The target is the theta subunit of DNA polymerase III from Enterobacterales, a small partner of the enzyme's proofreading subunit. The site is a largely hydrophobic helical surface, edged by charged residues and flanked by loops. The binder is a nanobody with three binding loops, CDR1 to CDR3.

Target sequence: MSYNLAELTKEEREKLNLDLAAASVAFKERYNMPVIADKIEAEQAPHLREHFRKRLTLFRKISHTLDQLPYIPRKG

Starting nanobody: QVQLVESGGGVVQPGRSLRLSCAASGFTFYDYGEGWYRQAPGKQRELVASIELLDGTINYADSVKGRFTISRDNSKNTMYLQMNSLKPEDTAVYYCAKLALYPGGYEQYWGQGTQVTVSS

Modelled complex:
């Protein structure tokens, strides 16, 4: 992955967008914000839903390791 | 404030080795990826090596495969690039970069770079 946002391939952009959706679900769950994980999964293209579930599991684990850190507002 | 600081650059003869370090400080929510980039005079910045932090996937540019090794020490929040069998073509400013995810977005951070010069 290049991580140069100006030069992301279509595949890299798709992966990033899916991971942003998964990270957003994990964040909202961790901080008791309204979210329905199954609804967000259903909004993903059918062939990406299994991958979305796997990524969401990883982000949920990361969110648990953040329990001891202060909340930082969304970078605006 | 997120800061990335590269170190370990220098002037070396062809065939020798260098080890670059990238020390990260500051808070990030979800560390998504890290990597080393380089820019030689008159050329565009190019990816050298990267790590996807969610699954551990490592990528290398073809020109450095077998010679360079990227690694991390999570306890020090530091990424490394071991550069073996250096060639004059490896001469460049080397930058580290981090991509982090936040609710609703992402941010890419860059270090200021460290010079690597390979010449006799």
């Amino acid at each position: 992955m290049s991580y140069n946002l100006a030069e992301l391939t279509k595949e890299e952009r798709e992966k990033l967008n899916l991971d942003l959706a998964a990270a957003s679900v994990a964040f909202k769950e961790r901080y008791n914000m309204p979210v329905i994980a199954d609804k967000i999964e259903a909004e993903q293209a059918p062939h990406l839903r299994e991958h979305f579930r796997k990524r969401l599991t990883l982000f949920r684990k990361i969110s648990h390791t953040l329990d001891q850190l202060p909340y930082i507002p969304r970078k605006g | 404030q997120v800061q990335l600081v590269e170190s370990g650059g220098g002037v070396v003869q062809p065939g020798r080795s260098l080890r670059l370090s990238c020390a990260a400080s500051g808070f990030t929510f979800y560390d998504y990826g890290e990597g080393w980039y380089r820019q030689a005079p008159g050329k565009q910045r190019e990816l050298v090596a990267s790590i996807e932090l969610l699954d551990g996937t490592i990528n290398y540019a073809d020109s450095v495969k077998g010679r360079f090794t990227i690694s991390r020490d999570n306890s020090k929040n530091t990424m490394y690039l071991q550069m073996n069998s250096l060639k004059p073509e490896d001469t460049a400013v080397y930058y580290c970069a981090k991509l982090a995810l936040y609710p609703g977005g992402y941010e890419q951070y860059w270090g200021q770079g460290t010079q690597v010069t390979v010449s006799s």

All structures and effects here are computed predictions, with no experimental confirmation. Residues are numbered sequentially along each chain, not by an antibody scheme. Each step mutates the working design, meaning the best nanobody so far.

## Step 1: Tyr30Phe, Glu34Met, Gln108Arg

With Tyr30Phe, Glu34Met and Gln108Arg, predicted binding drops. Binder Tyr30 in CDR1 lies against target Phe27, Phe59 and Ile62 and hydrogen-bonds to target Ser63 and the Phe27 backbone. Phenylalanine lacks its hydroxyl, but the variant cannot be placed reliably, so the cause is uncertain. The starting design stays.

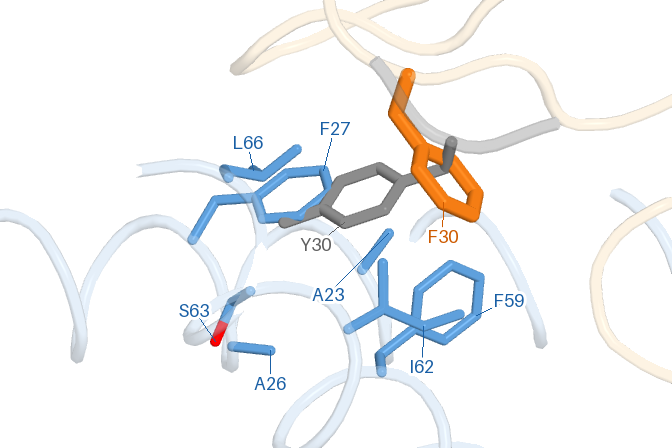
Tyr30Phe near target Phe27, Phe59 and Ser63, with the old side chain gray, the new one orange and target residues blue. Only one of the repeated predictions is pictured each time, with dashes for its possible hydrogen bonds; some don't hold up in repeat predictions, and the text doesn't count them.

## Step 2: Gly33Phe, Ser50Leu, Gly105Met

The model estimates that Gly33Phe, Ser50Leu and Gly105Met diminish binding. The new Phe33 meets target Tyr3, but Leu50 in CDR2 gives up serine's contact with that ring and its hydrogen bond to the target Met1 backbone. The binder shifts, and the losses may outweigh the added packing.

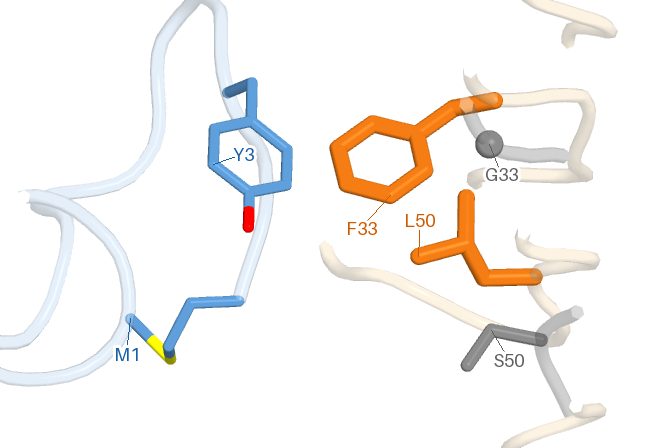
Ser50Leu and Gly33Phe beside target Met1 and Tyr3.

## Step 3: Tyr30Met, Leu54Gln

Tyr30Met with Leu54Gln is a predicted loss for binding. Methionine still reaches target Phe27, Phe59 and Ile62, without tyrosine's hydrogen bonds. Binder Leu54 spans target Arg55, Leu58, Phe59 and Ile62, whereas polar glutamine touches only Leu58, suggesting poorer coverage of this greasy patch.

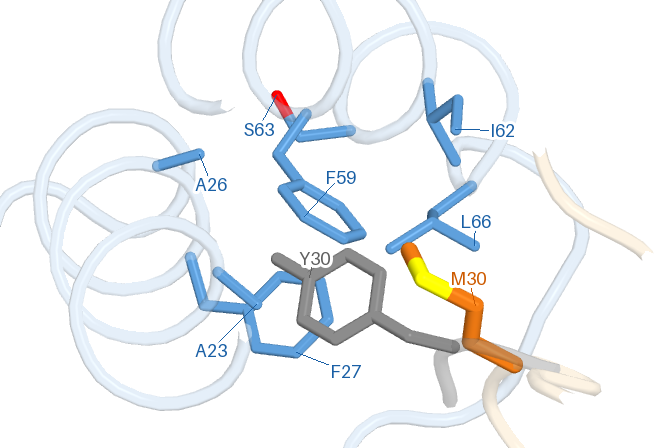
Tyr30Met among target Phe27, Phe59 and Ile62.

## Step 4: Gly33Tyr, Glu52Trp, Gln108Trp

Gly33Tyr, Glu52Trp and Gln108Trp make the nanobody bind better in the model. Its Tyr33 and Trp108 both settle against target Leu8, while Trp52 trades a salt bridge with target Lys15 for packing along Glu12 and Lys15. Broad rings can cover both a leucine and the carbon stems of charged residues, which may explain the joint gain.

The binder shifts, losing Tyr30's hydrogen bonds and bringing its framework Tyr37 onto target Glu7. This becomes the working design.

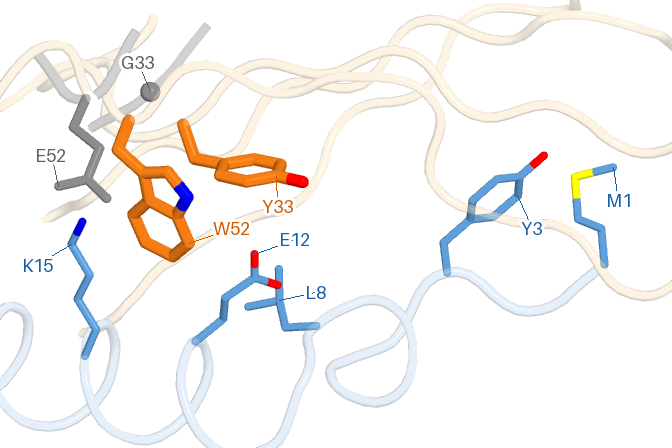
Glu52Trp and Gly33Tyr with target Leu8, Glu12 and Lys15.

## Step 5: Leu101Phe, Tyr102Met, Pro103Gln

The verdict on Leu101Phe, Tyr102Met and Pro103Gln is far poorer predicted binding. In CDR3, Leu101 rests on target Phe59, and Pro103 on target Phe27 and Met33. Extra bulk or polarity may fit badly there, though no dependable structure emerges to show it.

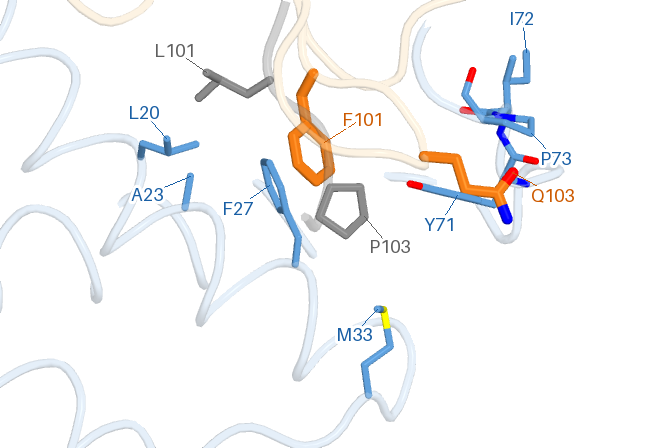
Pro103Gln and Leu101Phe laid onto the earlier pose, near target Phe27 and Met33.

## Step 6: Trp52Tyr, Pro103Gly, Gly105Thr

After Trp52Tyr, Pro103Gly and Gly105Thr, modelled binding falls steeply, and the binder's placement is uncertain. The ring facing target Glu12 and Lys15 shrinks, while glycine removes proline's packing surface and may loosen CDR3.

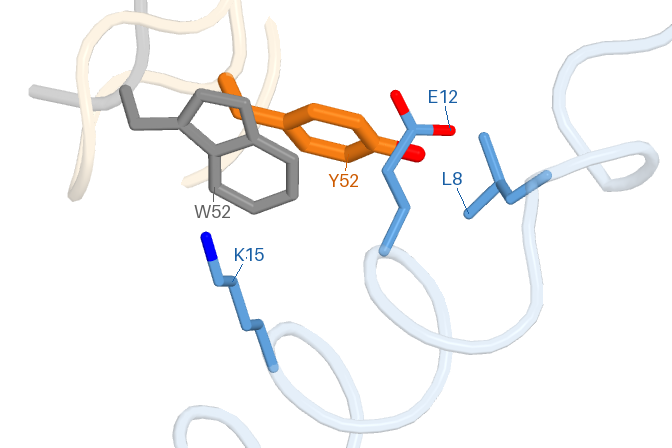
Trp52Tyr beside target Leu8, Glu12 and Lys15.

## Step 7: Tyr32Phe, Leu101Ile, Tyr102Phe

By the model's estimate, Tyr32Phe, Leu101Ile and Tyr102Phe greatly weaken binding. They look conservative, but binder Tyr32 hydrogen-bonds to target Asp19, and phenylalanine has no hydroxyl to offer. With three mutations and no trustworthy complex, that is only a plausible cause.

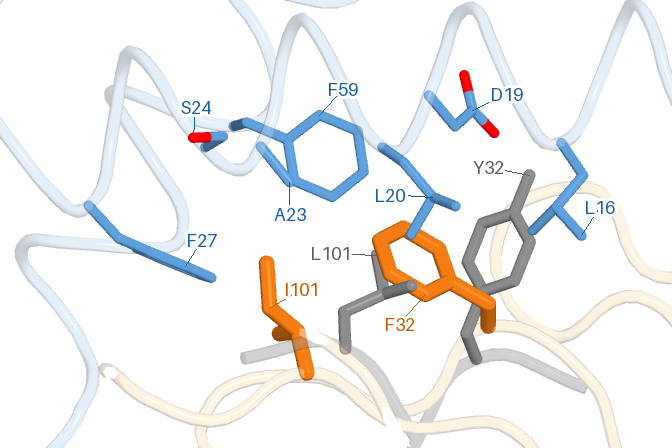
Tyr32Phe and Leu101Ile near target Leu16, Asp19 and Phe59.

## Step 8: Leu101Asp, Gly105Tyr, Tyr106Asp

Leu101Asp, Gly105Tyr and Tyr106Asp amount to a large predicted loss. Binder Leu101 and Tyr106 cover target Phe59 and Leu20, respectively. The new contacts are unresolved, but burying carboxylates against nonpolar side chains is usually costly because they must shed water.

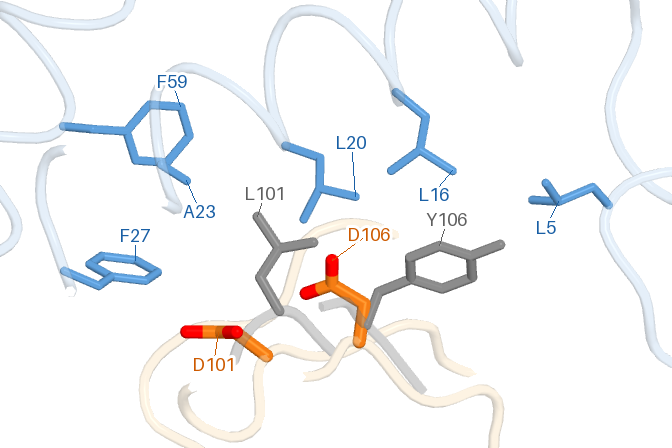
Leu101Asp and Tyr106Asp laid onto the earlier pose, near target Leu20 and Phe59.

## Step 9: Tyr30Phe, Pro103Gly, Trp108Asp

Tyr30Phe, Pro103Gly and Trp108Asp are expected to make the nanobody bind much worse. Aspartate replaces the ring covering target Leu8, and glycine removes the side chain meeting target Phe27 and Met33. Lost hydrophobic contact is a reasonable inference, although the model settles on no clear arrangement.

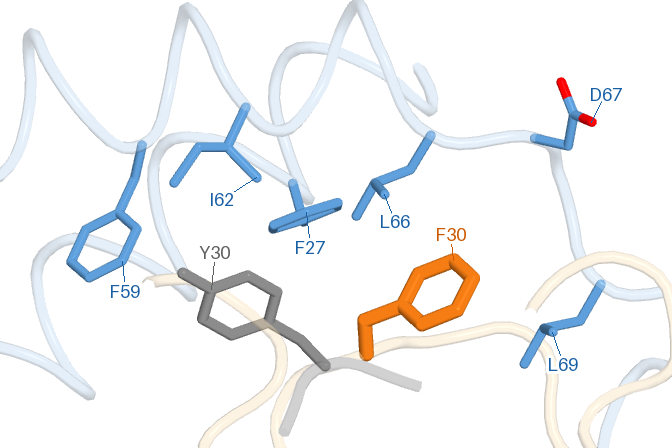
Tyr30Phe near target Phe27, Phe59 and Ile62.

## Step 10: Trp52Pro, Gly105Tyr

The upshot of Trp52Pro and Gly105Tyr is much poorer computed binding. The new Tyr105 gains packing and a backbone hydrogen bond at target Arg74, but Pro52 lets go of target Glu12 and Lys15. Salt bridges from binder Arg45 to target Glu7 and binder Asp55 to target Lys15 also vanish. The peripheral gain apparently cannot repay these losses.

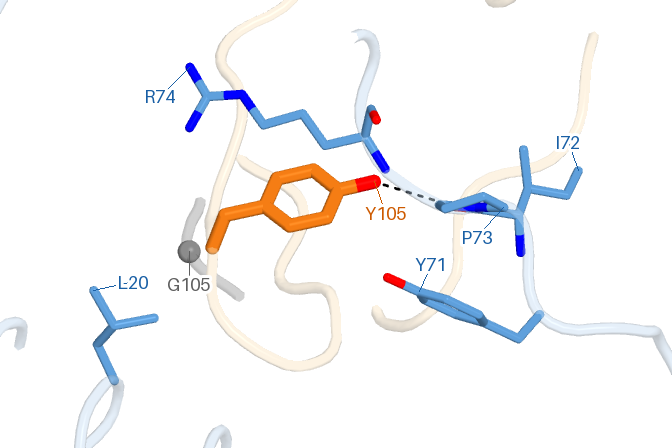
Gly105Tyr with target Leu20 and Arg74.

## Step 11: Phe27Ile, Tyr30Met, Trp52Tyr

With Phe27Ile, Tyr30Met and Trp52Tyr, binding drops sharply, according to the model. Binder position 27 moves from target Ile72 to Pro70, while Met30 and Tyr52 keep their predecessors' partners. The salt bridge to target Glu7 and a contact with target Met33 disappear, but the contacts do not fully explain so large a drop.

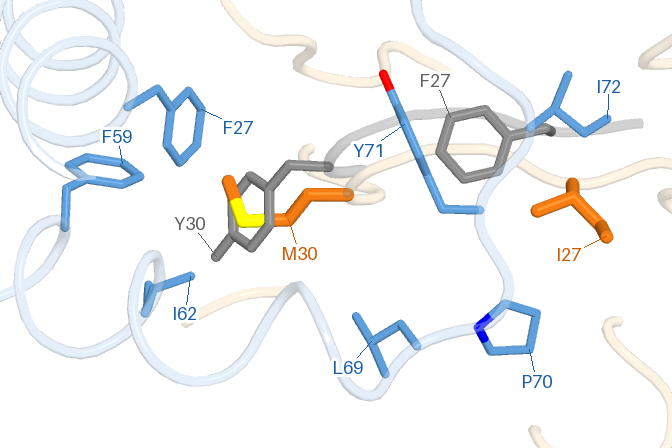
Tyr30Met and Phe27Ile near target Phe59, Pro70 and Ile72.

## Step 12: Tyr32Leu, Pro103Ala

The model estimates that Tyr32Leu and Pro103Ala severely reduce binding, and it cannot position the variant with confidence. Leucine cannot reproduce tyrosine's hydrogen bond to target Asp19, and alanine offers target Phe27 and Met33 less surface. Either could contribute.

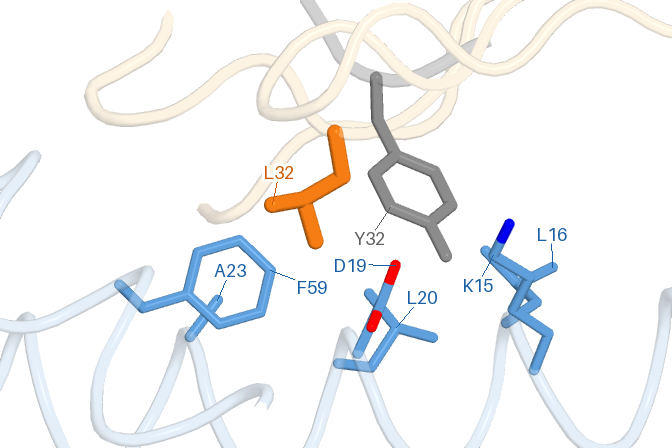
Tyr32Leu beside target Leu16 and Asp19.

## Step 13: Phe29Ile, Pro103Ile

Phe29Ile with Pro103Ile is a predicted gain for binding. Binder Ile103 keeps proline's contacts with target Phe27 and Met33 and adds Lys28 and Tyr31. Binder Ile29 stays on target Phe27 but leaves Tyr31 for Leu66 and Leu69. Together, the branched side chains seem to enclose this hydrophobic region more fully. Both join the working design.

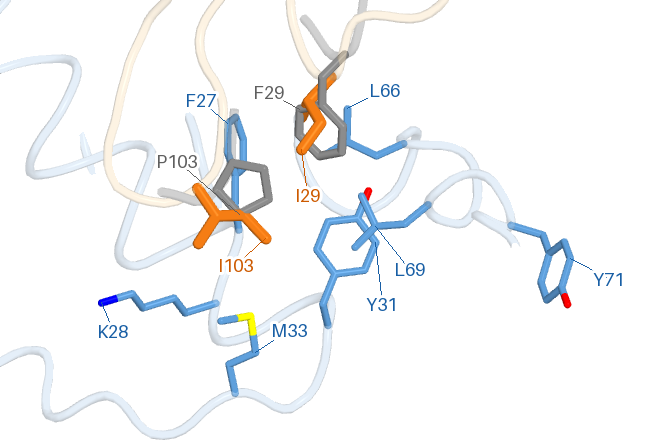
Pro103Ile and Phe29Ile among target Phe27, Tyr31, Met33 and Leu69.

## Step 14: Tyr32Arg, Leu54Val

For Tyr32Arg and Leu54Val, the result is far poorer predicted binding, with no reliable geometry. Arginine could in principle pair with target Asp19, but may poorly replace a ring lying against target Leu16 and Phe59. Valine shortens the reach toward target Arg55, Leu58 and Phe59.

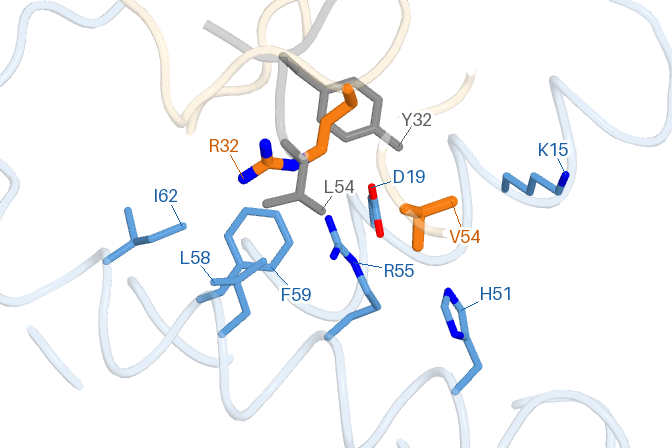
Tyr32Arg and Leu54Val near target Asp19, Leu58 and Phe59.

## Step 15: Tyr30Phe, Trp52Asp, Ile103Pro

After Tyr30Phe, Trp52Asp and Ile103Pro, modelled binding plunges. Binder Asp52 forms salt bridges with target Lys15 and Arg55, and Phe30 touches more residues, yet Pro103 retains only target Phe27. The binder also shifts, pulling its Tyr33 and Tyr37 off target Leu8 and Glu7. New charge pairs seemingly fail to offset the lost packing.

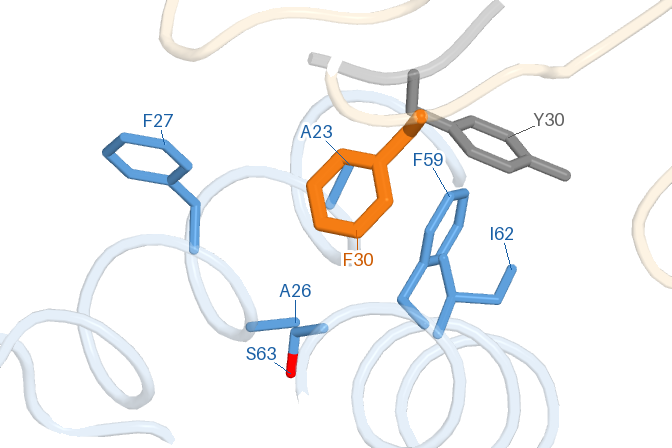
Tyr30Phe among target Ala23, Phe27, Phe59 and Ser63.

## Step 16: Asn59Tyr, Gly104Arg

Asn59Tyr and Gly104Arg make the nanobody a much weaker predicted binder. Its Gly104 backbone hydrogen-bonds to target Ser24; arginine loses that bond and only grazes target Met33, while binder Tyr59 finds no lasting partner. The binder moves, perhaps because the loop needs glycine's small size to approach closely.

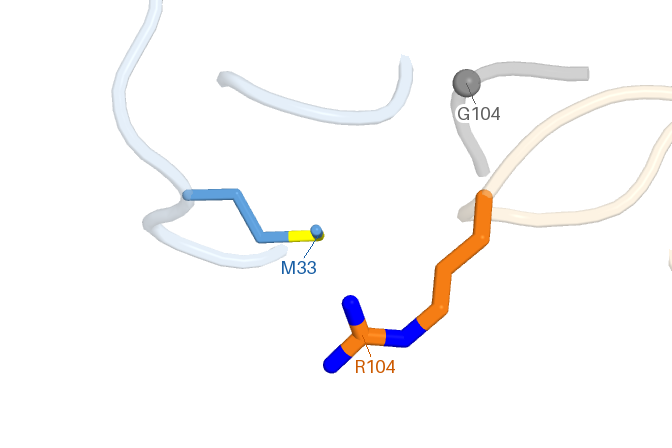
Gly104Arg near target Met33, with the old binder laid onto the new pose.

## Step 17: Phe27Lys, Trp52Arg, Tyr102Arg

The verdict on Phe27Lys, Trp52Arg and Tyr102Arg is much poorer modelled binding. Binder Lys27 exchanges packing at target Leu69 and Pro70 for a salt bridge with Asp67. Binder Arg52 sits close to the positive target Lys15 and Arg55, where repulsion is likely. The salt bridge to target Lys15 and the hydrogen bond to target Ser24 are also lost.

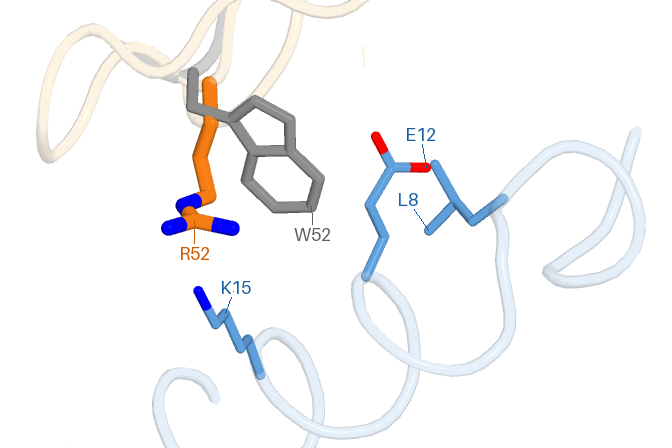
Trp52Arg beside target Leu8, Glu12 and Lys15.

## What the predictions favor

The best design carries Gly33Tyr, Glu52Trp and Gln108Trp from step 4, plus Phe29Ile and Pro103Ile from step 13. It is predicted to bind far better than the start, with a confidently modelled interface.

Final nanobody: QVQLVESGGGVVQPGRSLRLSCAASGFTIYDYYEGWYRQAPGKQRELVASIWLLDGTINYADSVKGRFTISRDNSKNTMYLQMNSLKPEDTAVYYCAKLALYIGGYEWYWGQGTQVTVSS

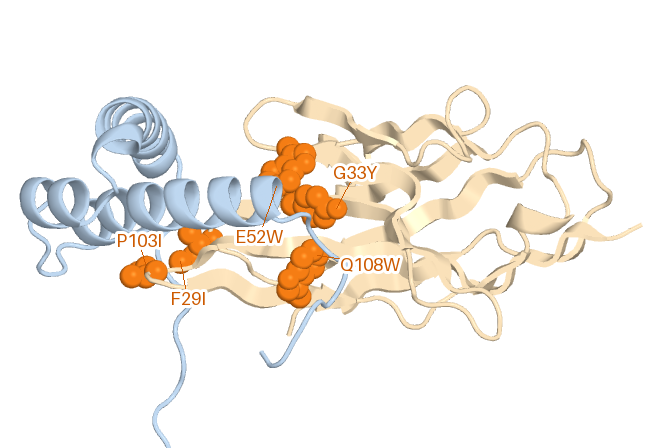
The final complex, with the target pale blue, the binder pale orange and side chains that differ from the start as orange spheres.

Because the mutations come in groups, preferences at single positions are inferences. The predictions favor hydrophobic coverage around target Phe27 and Phe59, supplied by binder Ile29, Tyr30, Leu54, Leu101 and Ile103. They also favor large aromatics at binder positions 33, 52 and 108, around target Leu8 and along Glu12 and Lys15.

Polar contacts frame this packing: binder Tyr32 with target Asp19, the binder Gly104 backbone with target Ser24, binder Asp55 with target Lys15, and framework Tyr37 and Arg45 with target Glu7.

The predictions argue against charges at binder positions 52, 101, 106 and 108, small or polar side chains at 103, and bulk at 104. They also favor keeping binder Tyr30, Tyr32 and Trp52, since every variant replacing one of them fares worse, even when the substitute is another aromatic ring.